# Mutating a minibinder against the co-chaperone HscB

The target is the Fe-S protein assembly co-chaperone HscB from a Saprospiraceae bacterium.

Target sequence: MINYFELFKIPVHYYVDLTALRKQFYVLSRQTHPDQNQGADAQEESSKLNEAYKTLSDPILRLKHIIELFRGQAIEENVPFEDQGFIMQMMDLHEKIQDAMLQDSSDDIETVRSEIEDYKEFQMHHMQKDLLSIDQLDKIEDPLVDKLIQYYFKLKYFNRLEKAISGDDLEL

Starting binder sequence: MTLPELFLQAVANGATEVDAPEVRSAISRAVEAGEALILSQERTPDGKVRRYRYRGAVLVLREVDGRYFLEVERDEDLLRQ

This is the structural model for those sequences.
């Protein structure tokens, strides 16, 4: 598995200085830029650099990459949620979304959007110490890895809800 | 407005009414970047109070009857100790 943090010569951290990352991306891009004298290896390196930048720039993709680096393997799809409170909250929220969309009420839609944001912040706050600890540890133990996997899928679920309420729910 | 601009405005003018989507998005980006930390969410009879550590201060986002106000808690009480 390629470590994208190593390509940028930065530590495996959840919190990344995006300004510094962007500057490093431009520096590295100039060194690997294909020209008339460069072969397939230069083009492959440029493609890997672009993928790494995309991944490390997005907090959700970055978290996924961190998890996979510590596991040594890809995250399995469709991991069931273990948090019963989360499941119940999402079921309630999904019903509110359906009701708001059916009523076509802009006030109800904005109320639901704010509620989605509050639930997301609650989950972020609950994980905040764990996320900070990633940046202080050389190795992450299996219980934390499992919590991070649950959190990753919660974040993906919130993105799906945000798209649904905005009407941009394409190819979920 | 950016979060630094909103912060400076709140420091200078005290509690300032803000646009909810704008300020919520700006704070969310700061939290994702590690530039802000979530401190608390508290329900109140007429809304909610959300607190964040930001630039060495406590940023307070107060929701009152659907209106949002941003303020910065001062260190005055610490100086009086």
């Amino acid at each position: 598995m390629i470590n994208y943090f190593e390509l940028f010569k930065i530590p495996v951290h959840y919190y990344v200085d995006l300004t510094a990352l962007r500057k490093q991306f431009y520096v590295l891009s100039r060194q690997t830029h294909p020209d008339q004298n460069q072969g397939a290896d230069a083009q492959e390196e440029s493609s890997k650099l672009n993928e790494a930048y995309k991944t490390l720039s997005d907090p959700i993709l970055r978290l996924k990459h961190i998890i996979e680096l510590f596991r040594g393997q890809a995250i399995e799809e469709n991991v069931p949620f273990e948090d019963q409170g989360f499941i119940m909250q999402m079921m309630d929220l999904h019903e509110k979304i359906q009701d708001a969309m059916l009523q076509d009420s802009s006030d109800d839609i904005e109320t639901v959007r704010s509620e989605i944001e509050d639930y997301k912040e609650f989950q972020m706050h609950h994980m905040q110490k764990d996320l900070l600890s990633i940046d202080q540890l050389d190795k992450i133990e299996d219980p934390l890895v499992d919590k991070l996997i649950q959190y990753y899928f919660k974040l993906k679920y919130f993105n799906r809800l945000e798209k649904a309420i905005s009407g941009d729910d394409l190819e979920l | 407005m950016t979060l630094p601009e909103l912060f400076l405005q709140a420091v200078a003018n005290g509690a300032t009414e803000v646009d909810a989507p704008e300020v919520r998005s700006a704070i969310s980006r700061a939290v994702e970047a590690g530039e802000a930390l979530i401190l608390s969410q508290e329900r109140t009879p007429d809304g909610k109070v959300r607190r964040y550590r930001y630039r060495g201060a406590v940023l307070v986002l107060r929701e009152v009857d659907g209106r949002y106000f941003l303020e910065v808690e001062r260190d005055e009480d610490l100086l009086r100790q």

Every structure and outcome here is a computed prediction, and none is a laboratory measurement.

## G34Y

What happens when the binder's Gly34, a loop residue that grazes target Tyr15, becomes tyrosine?

The candidate ranks far lower than the starting design, which remains the current lead. The new ring rests against target Tyr15 and Leu132, but binder Leu37 loses its packing against target Gln128. The loop may need glycine's small size or flexibility.

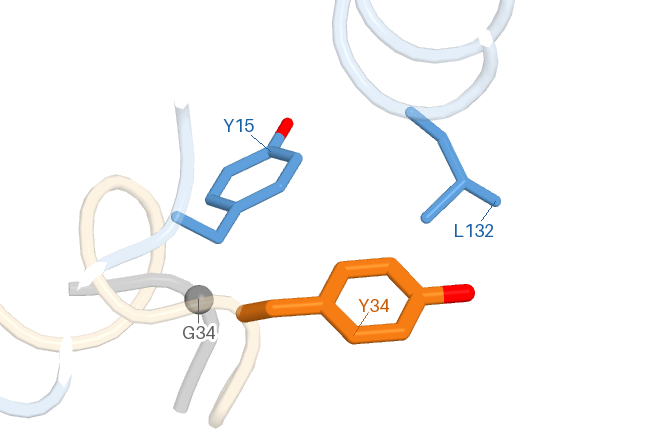
G34Y beside target Tyr15 and Leu132, with the old residue in gray, the new one in orange and target residues in blue. Only one of the repeated predictions is pictured each time, with dashes for its possible hydrogen bonds; only those that persist from model to model count as bonds in the text.

## E32Q/Q41H

Binder Glu32, in helix 2, lies against target Pro59, while binder Gln41, in strand 1, touches and hydrogen-bonds to target Glu121. How do glutamine at 32 and histidine at 41 fare?

The pair is predicted to be very harmful and is dropped. Both new residues keep the old contacts, so these do not explain the result.

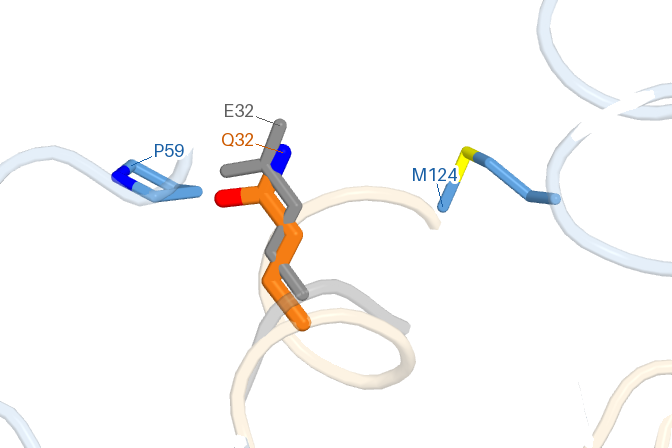
E32Q with target Pro59 and Met124.

## K48N

On the binder's second strand, Lys48 forms a salt bridge with target Asp118. What does asparagine do there?

It is predicted to be highly damaging, so lysine stays. Shorter and uncharged, Asn48 makes no lasting contact with the target, and the lost charge pairing is the likely cost.

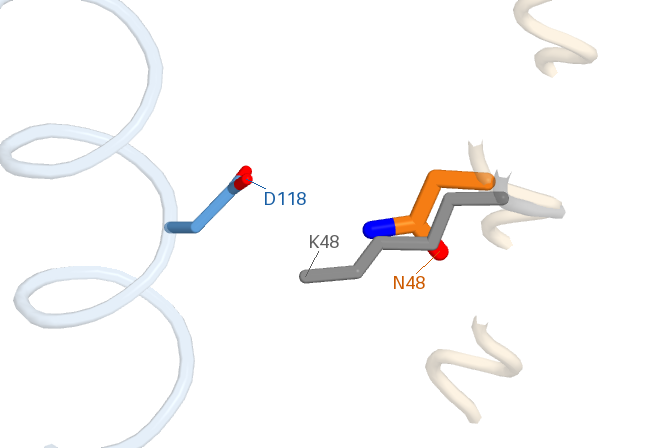
K48N with target Asp118.

## I27Y/L37S

Binder Ile27, in helix 2, has no stable target contact, and binder Leu37, in strand 1, leans on target Gln128. What if they become tyrosine and serine, respectively?

This candidate ranks far below the current lead and is set aside. It cannot be placed reliably on the target. Lost packing at 37 or crowding at 27 could be responsible, but their effects cannot be separated.

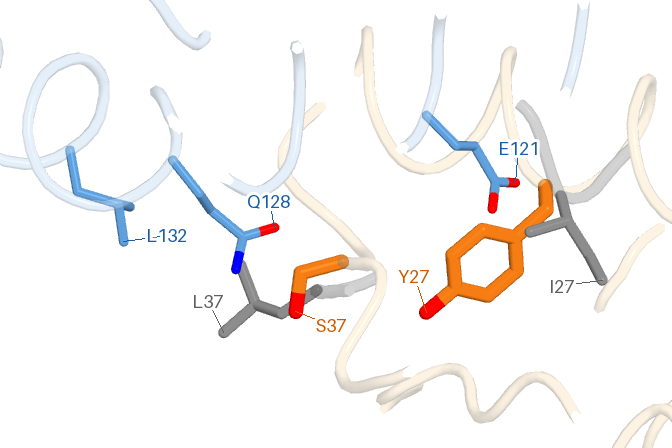
I27Y/L37S laid onto the earlier design's pose, with target Glu121, Gln128 and Leu132.

## A33D

How does aspartate compare with the binder's Ala33, a helix 2 residue that brushes target Tyr15?

The mutation is predicted to be very harmful and is not kept. Asp33 makes only glancing contact with target Tyr15, Val16 and Leu18, a largely nonpolar patch that probably offers little to a negative charge.

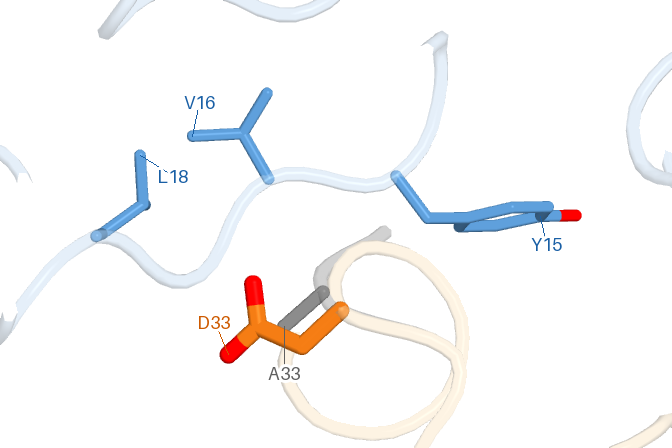
A33D with target Tyr15, Val16 and Leu18.

## I38L

In strand 1, binder Ile38 nestles against target Glu121, Met124 and His125 and makes a backbone hydrogen bond to target Gln128. What comes of swapping it for leucine?

The candidate ranks far lower, and isoleucine stays. Its position on the target is uncertain. Since both residues are hydrophobic and equal in size, shape probably matters: isoleucine branches next to the backbone, which suits a strand.

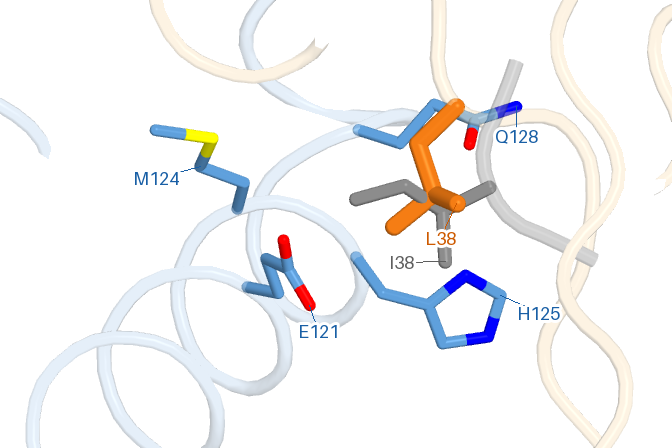
I38L with target Glu121, Met124, His125 and Gln128.

## S28N

Binder Ser28, in helix 2, makes no persistent contact with the target. What is the effect of asparagine?

It is predicted to be harmful, leaving the current lead unchanged. Asn28 just reaches target Met124, perhaps bringing a polar amide near a nonpolar side chain with little in return.

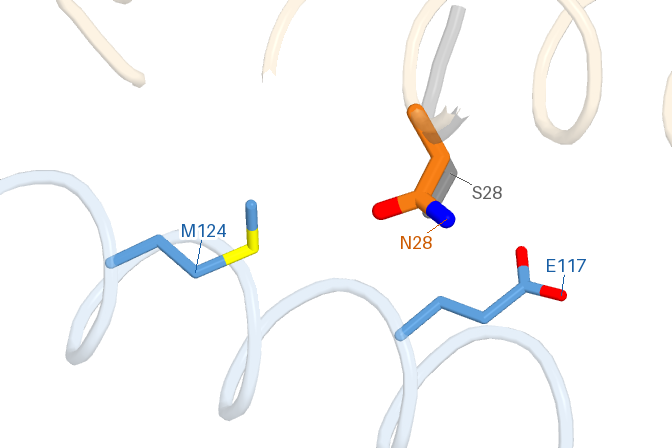
S28N with target Glu117 and Met124.

## I38F/Q41E

Binder Ile38 contacts target Glu121, Met124, His125 and Gln128, and binder Gln41 hydrogen-bonds to that same glutamate. What follows from phenylalanine at 38 and glutamate at 41?

Together they are predicted to be severely damaging, and neither is retained. Phe38 keeps only the His125 packing and the backbone bond to Gln128, while Glu41 has no stable target contact. Binder Arg50 switches its salt bridge from target Asp118 to Glu121, binder Tyr52 leaves Glu121, and both settle against target His125. The bulky ring, charge repulsion or both may shift the sheet.

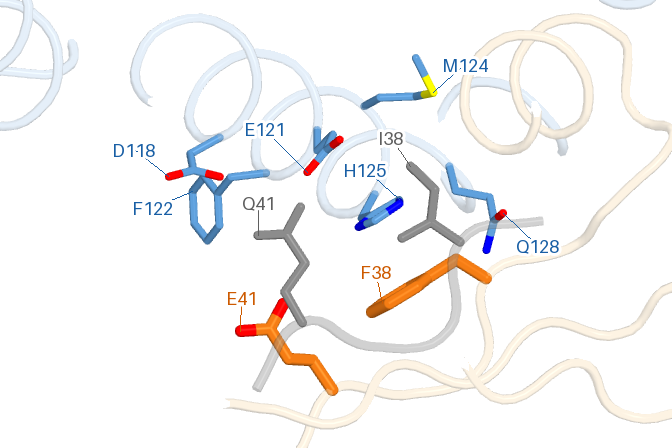
I38F/Q41E with target Asp118, Glu121, Phe122, Met124, His125 and Gln128.

## I38K

What about lysine in place of binder Ile38, facing target Glu121, Met124 and His125?

This candidate ranks far lower and is discarded. No dependable arrangement of the complex emerges. Despite the nearby glutamate, the site seems to favor isoleucine's compact, branched shape, as the leucine and phenylalanine candidates also suggest.

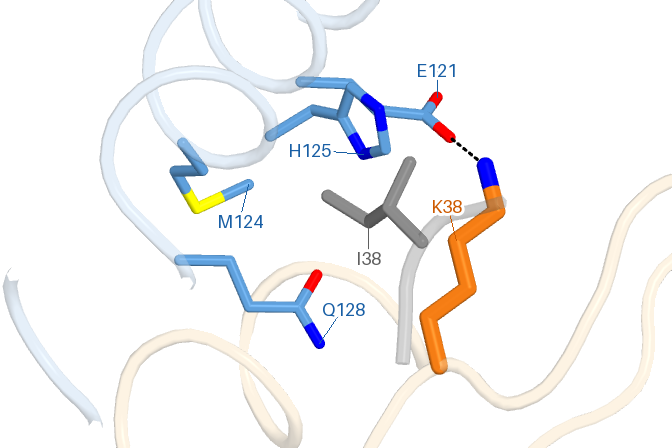
I38K with target Glu121, Met124, His125 and Gln128.

## R24Y

From helix 2, binder Arg24 hydrogen-bonds to target Ser114, lies along Glu117 and forms a salt bridge with Asp118. How does tyrosine fare in its place?

Tyrosine is predicted to be very damaging, so arginine remains. The candidate has no well-defined placement, plausibly because a neutral, rigid ring cannot replace a long, positive side chain on this acidic surface.

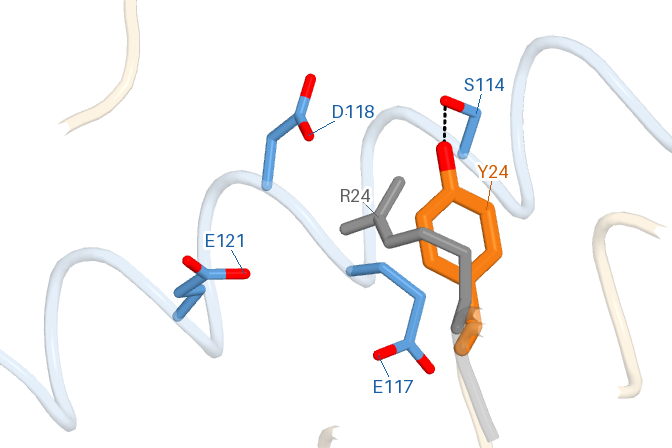
R24Y with target Ser114, Glu117, Asp118 and Glu121.

## L37M

Binder Leu37 sits against target Gln128. What does methionine change?

The candidate ranks lower than the current lead and is not adopted. Met37 touches both Gln128 and Leu132 on the target, so lost contacts are no explanation. Its more flexible side chain may be costlier to hold in place.

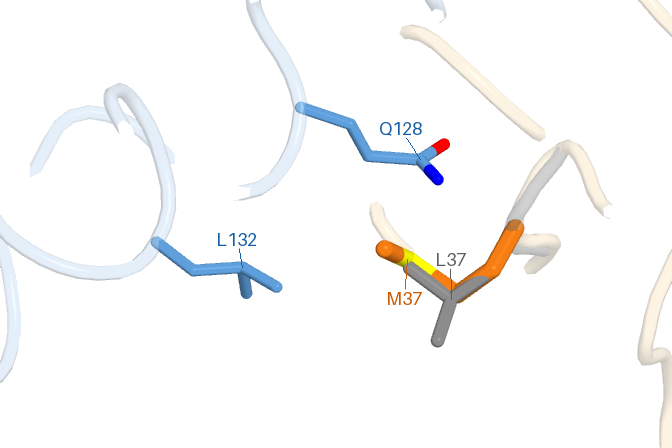
L37M with target Gln128 and Leu132.

## E32L

What if binder Glu32, resting on target Pro59, becomes leucine?

The mutation is predicted to be highly harmful, and glutamate stays. Leu32 meets target Pro59, Ile60 and Leu155 and makes a backbone hydrogen bond to target Tyr14. Binder Ser28 gains a hydrogen bond to target Glu117, while binder Arg24 loses its bond to target Ser114. The helix may shift unfavorably, or the negative charge, also absent from the Gln32 candidate, may matter.

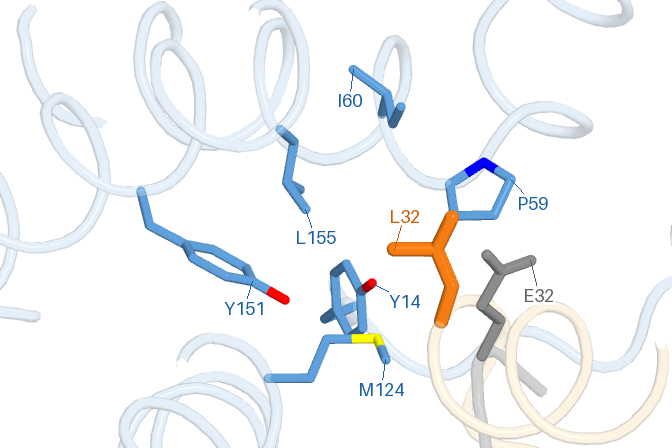
E32L with target Tyr14, Pro59, Ile60, Met124, Tyr151 and Leu155.

## Y52R

Binder Tyr52, in strand 2, presses against target Glu121 and hydrogen-bonds to it. How does arginine compare?

It ranks far lower and is not carried forward. Arginine could in principle pair with glutamate, yet the binder's placement becomes uncertain. The ring probably supplies packing and a fixed hydrogen-bond geometry that a flexible side chain lacks.

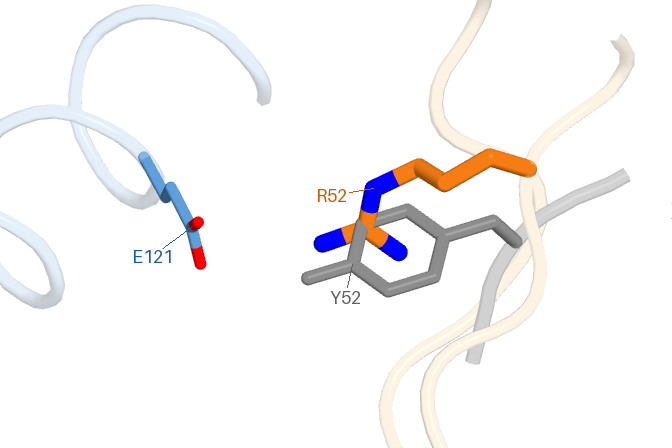
Y52R with target Glu121.

## P21R

Binder Pro21, in helix 2, has no lasting target contact. What happens with arginine there?

The mutation is predicted to be helpful, and this candidate becomes the current lead. Arg21 lies near target Arg113, a like charge, which does not explain the gain. It may benefit from the wider acidic surroundings, including target Glu110 and Glu117, or removing proline may relax the helix.

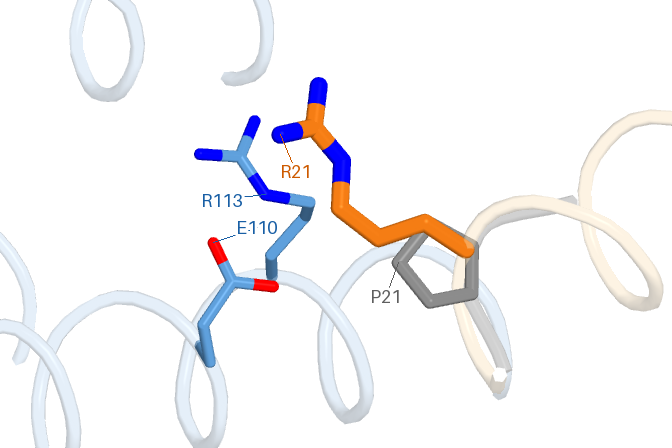
P21R with target Glu110 and Arg113.

## A33S/Q41L

In the current lead, binder Ala33 skims target Tyr15, and binder Gln41 hydrogen-bonds to target Glu121 and the backbone of Asp118. What do serine at 33 and leucine at 41 bring?

The pair is predicted to be advantageous and joins P21R in the current lead. Ser33 still only skims Tyr15, and Leu41 has no stable target contact. Elsewhere, binder Arg21 gains a salt bridge with target Glu110, while binder Tyr68 loses a hydrogen bond to target Ser114. A small repositioning may explain the gain, though neither mutation can be credited alone.

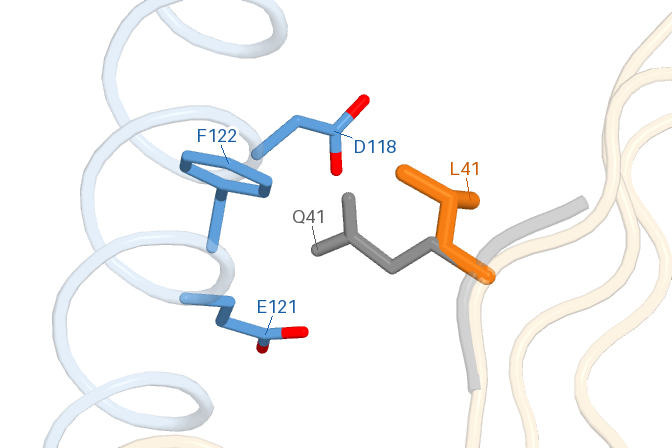
Q41L with target Asp118, Glu121 and Phe122.

## R21D/I38L

Binder Arg21 now forms salt bridges with target Glu110 and Glu117 and lies against Arg113, while binder Ile38 retains its contacts around target Met124. How do aspartate at 21 and leucine at 38 fare?

The candidate ranks far lower, so the current lead stands. No reliable complex is predicted. Aspartate probably repels the glutamates, but I38L alone is already very damaging in the starting design and could account for the result.

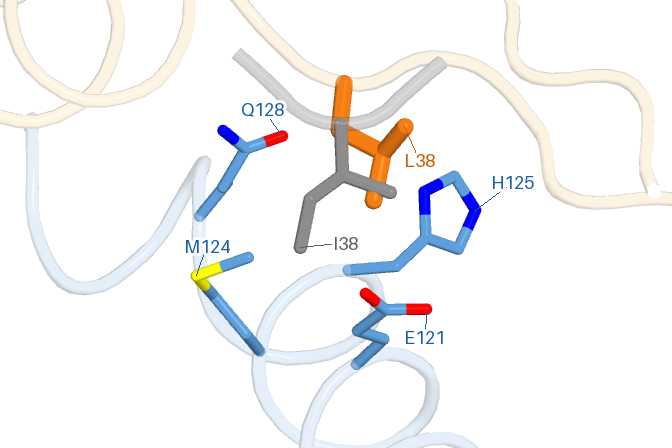
I38L with target Glu121, Met124, His125 and Gln128.

## R24Y/K48H

Binder Arg24 hydrogen-bonds to target Ser114 and pairs with Glu117 and Asp118, and binder Lys48 also pairs with that aspartate. What if they become tyrosine and histidine, respectively?

The combination is predicted to be very harmful and is dropped. Its position on the target is unresolved. Lost positive charge is a likely reason, since histidine is mostly neutral, though R24Y alone also ranks far lower in the starting design.

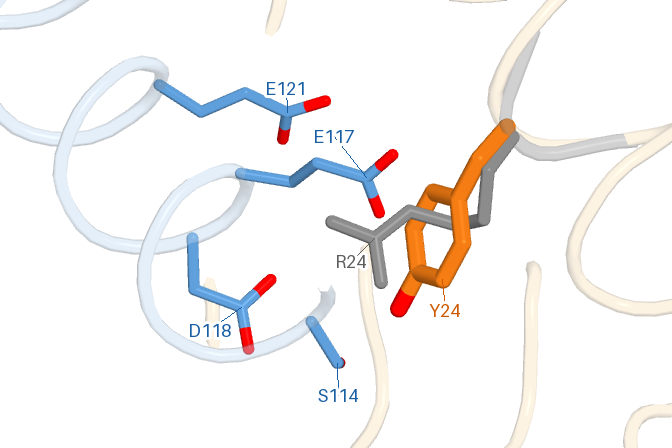
R24Y, with the candidate laid onto the earlier design's pose, beside target Ser114, Glu117, Asp118 and Glu121.

## What does this target want from a binder?

The best design carries P21R/A33S/Q41L. It ranks far higher than the start, and its interface is predicted with confidence.

Final binder sequence: MTLPELFLQAVANGATEVDAREVRSAISRAVESGEALILSLERTPDGKVRRYRYRGAVLVLREVDGRYFLEVERDEDLLRQ

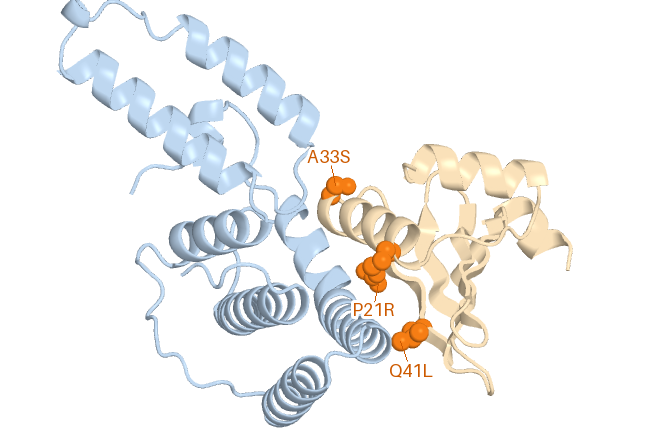
The final complex, with the target in pale blue, the binder in pale orange and side chains that differ from the start as orange spheres.

The predictions favor long, positive side chains facing the target's acidic helical surface. On the binder, Arg21 pairs with target Glu110 and Glu117, Arg24 with target Glu117 and Asp118, and Lys48 and Arg50 with target Asp118.

Further along that surface, they favor specific shapes: binder Ile38 against target Glu121, Met124 and His125, with its backbone bond to Gln128; binder Tyr52 on target Glu121; and binder Leu37 on target Gln128 and Leu132. Binder Val31 and Glu32 add packing against target Met124 and Pro59, respectively. Binder Ser33 and Leu41 are favored as a pair, despite little direct contact.

The predictions argue against removing the binder's positive charges, replacing its Glu32, Ile38 or Tyr52, or placing aspartate at 33 or a large ring at 34. Extra contact alone is a poor guide, since G34Y, L37M and E32L each reach new target residues and still rank lower.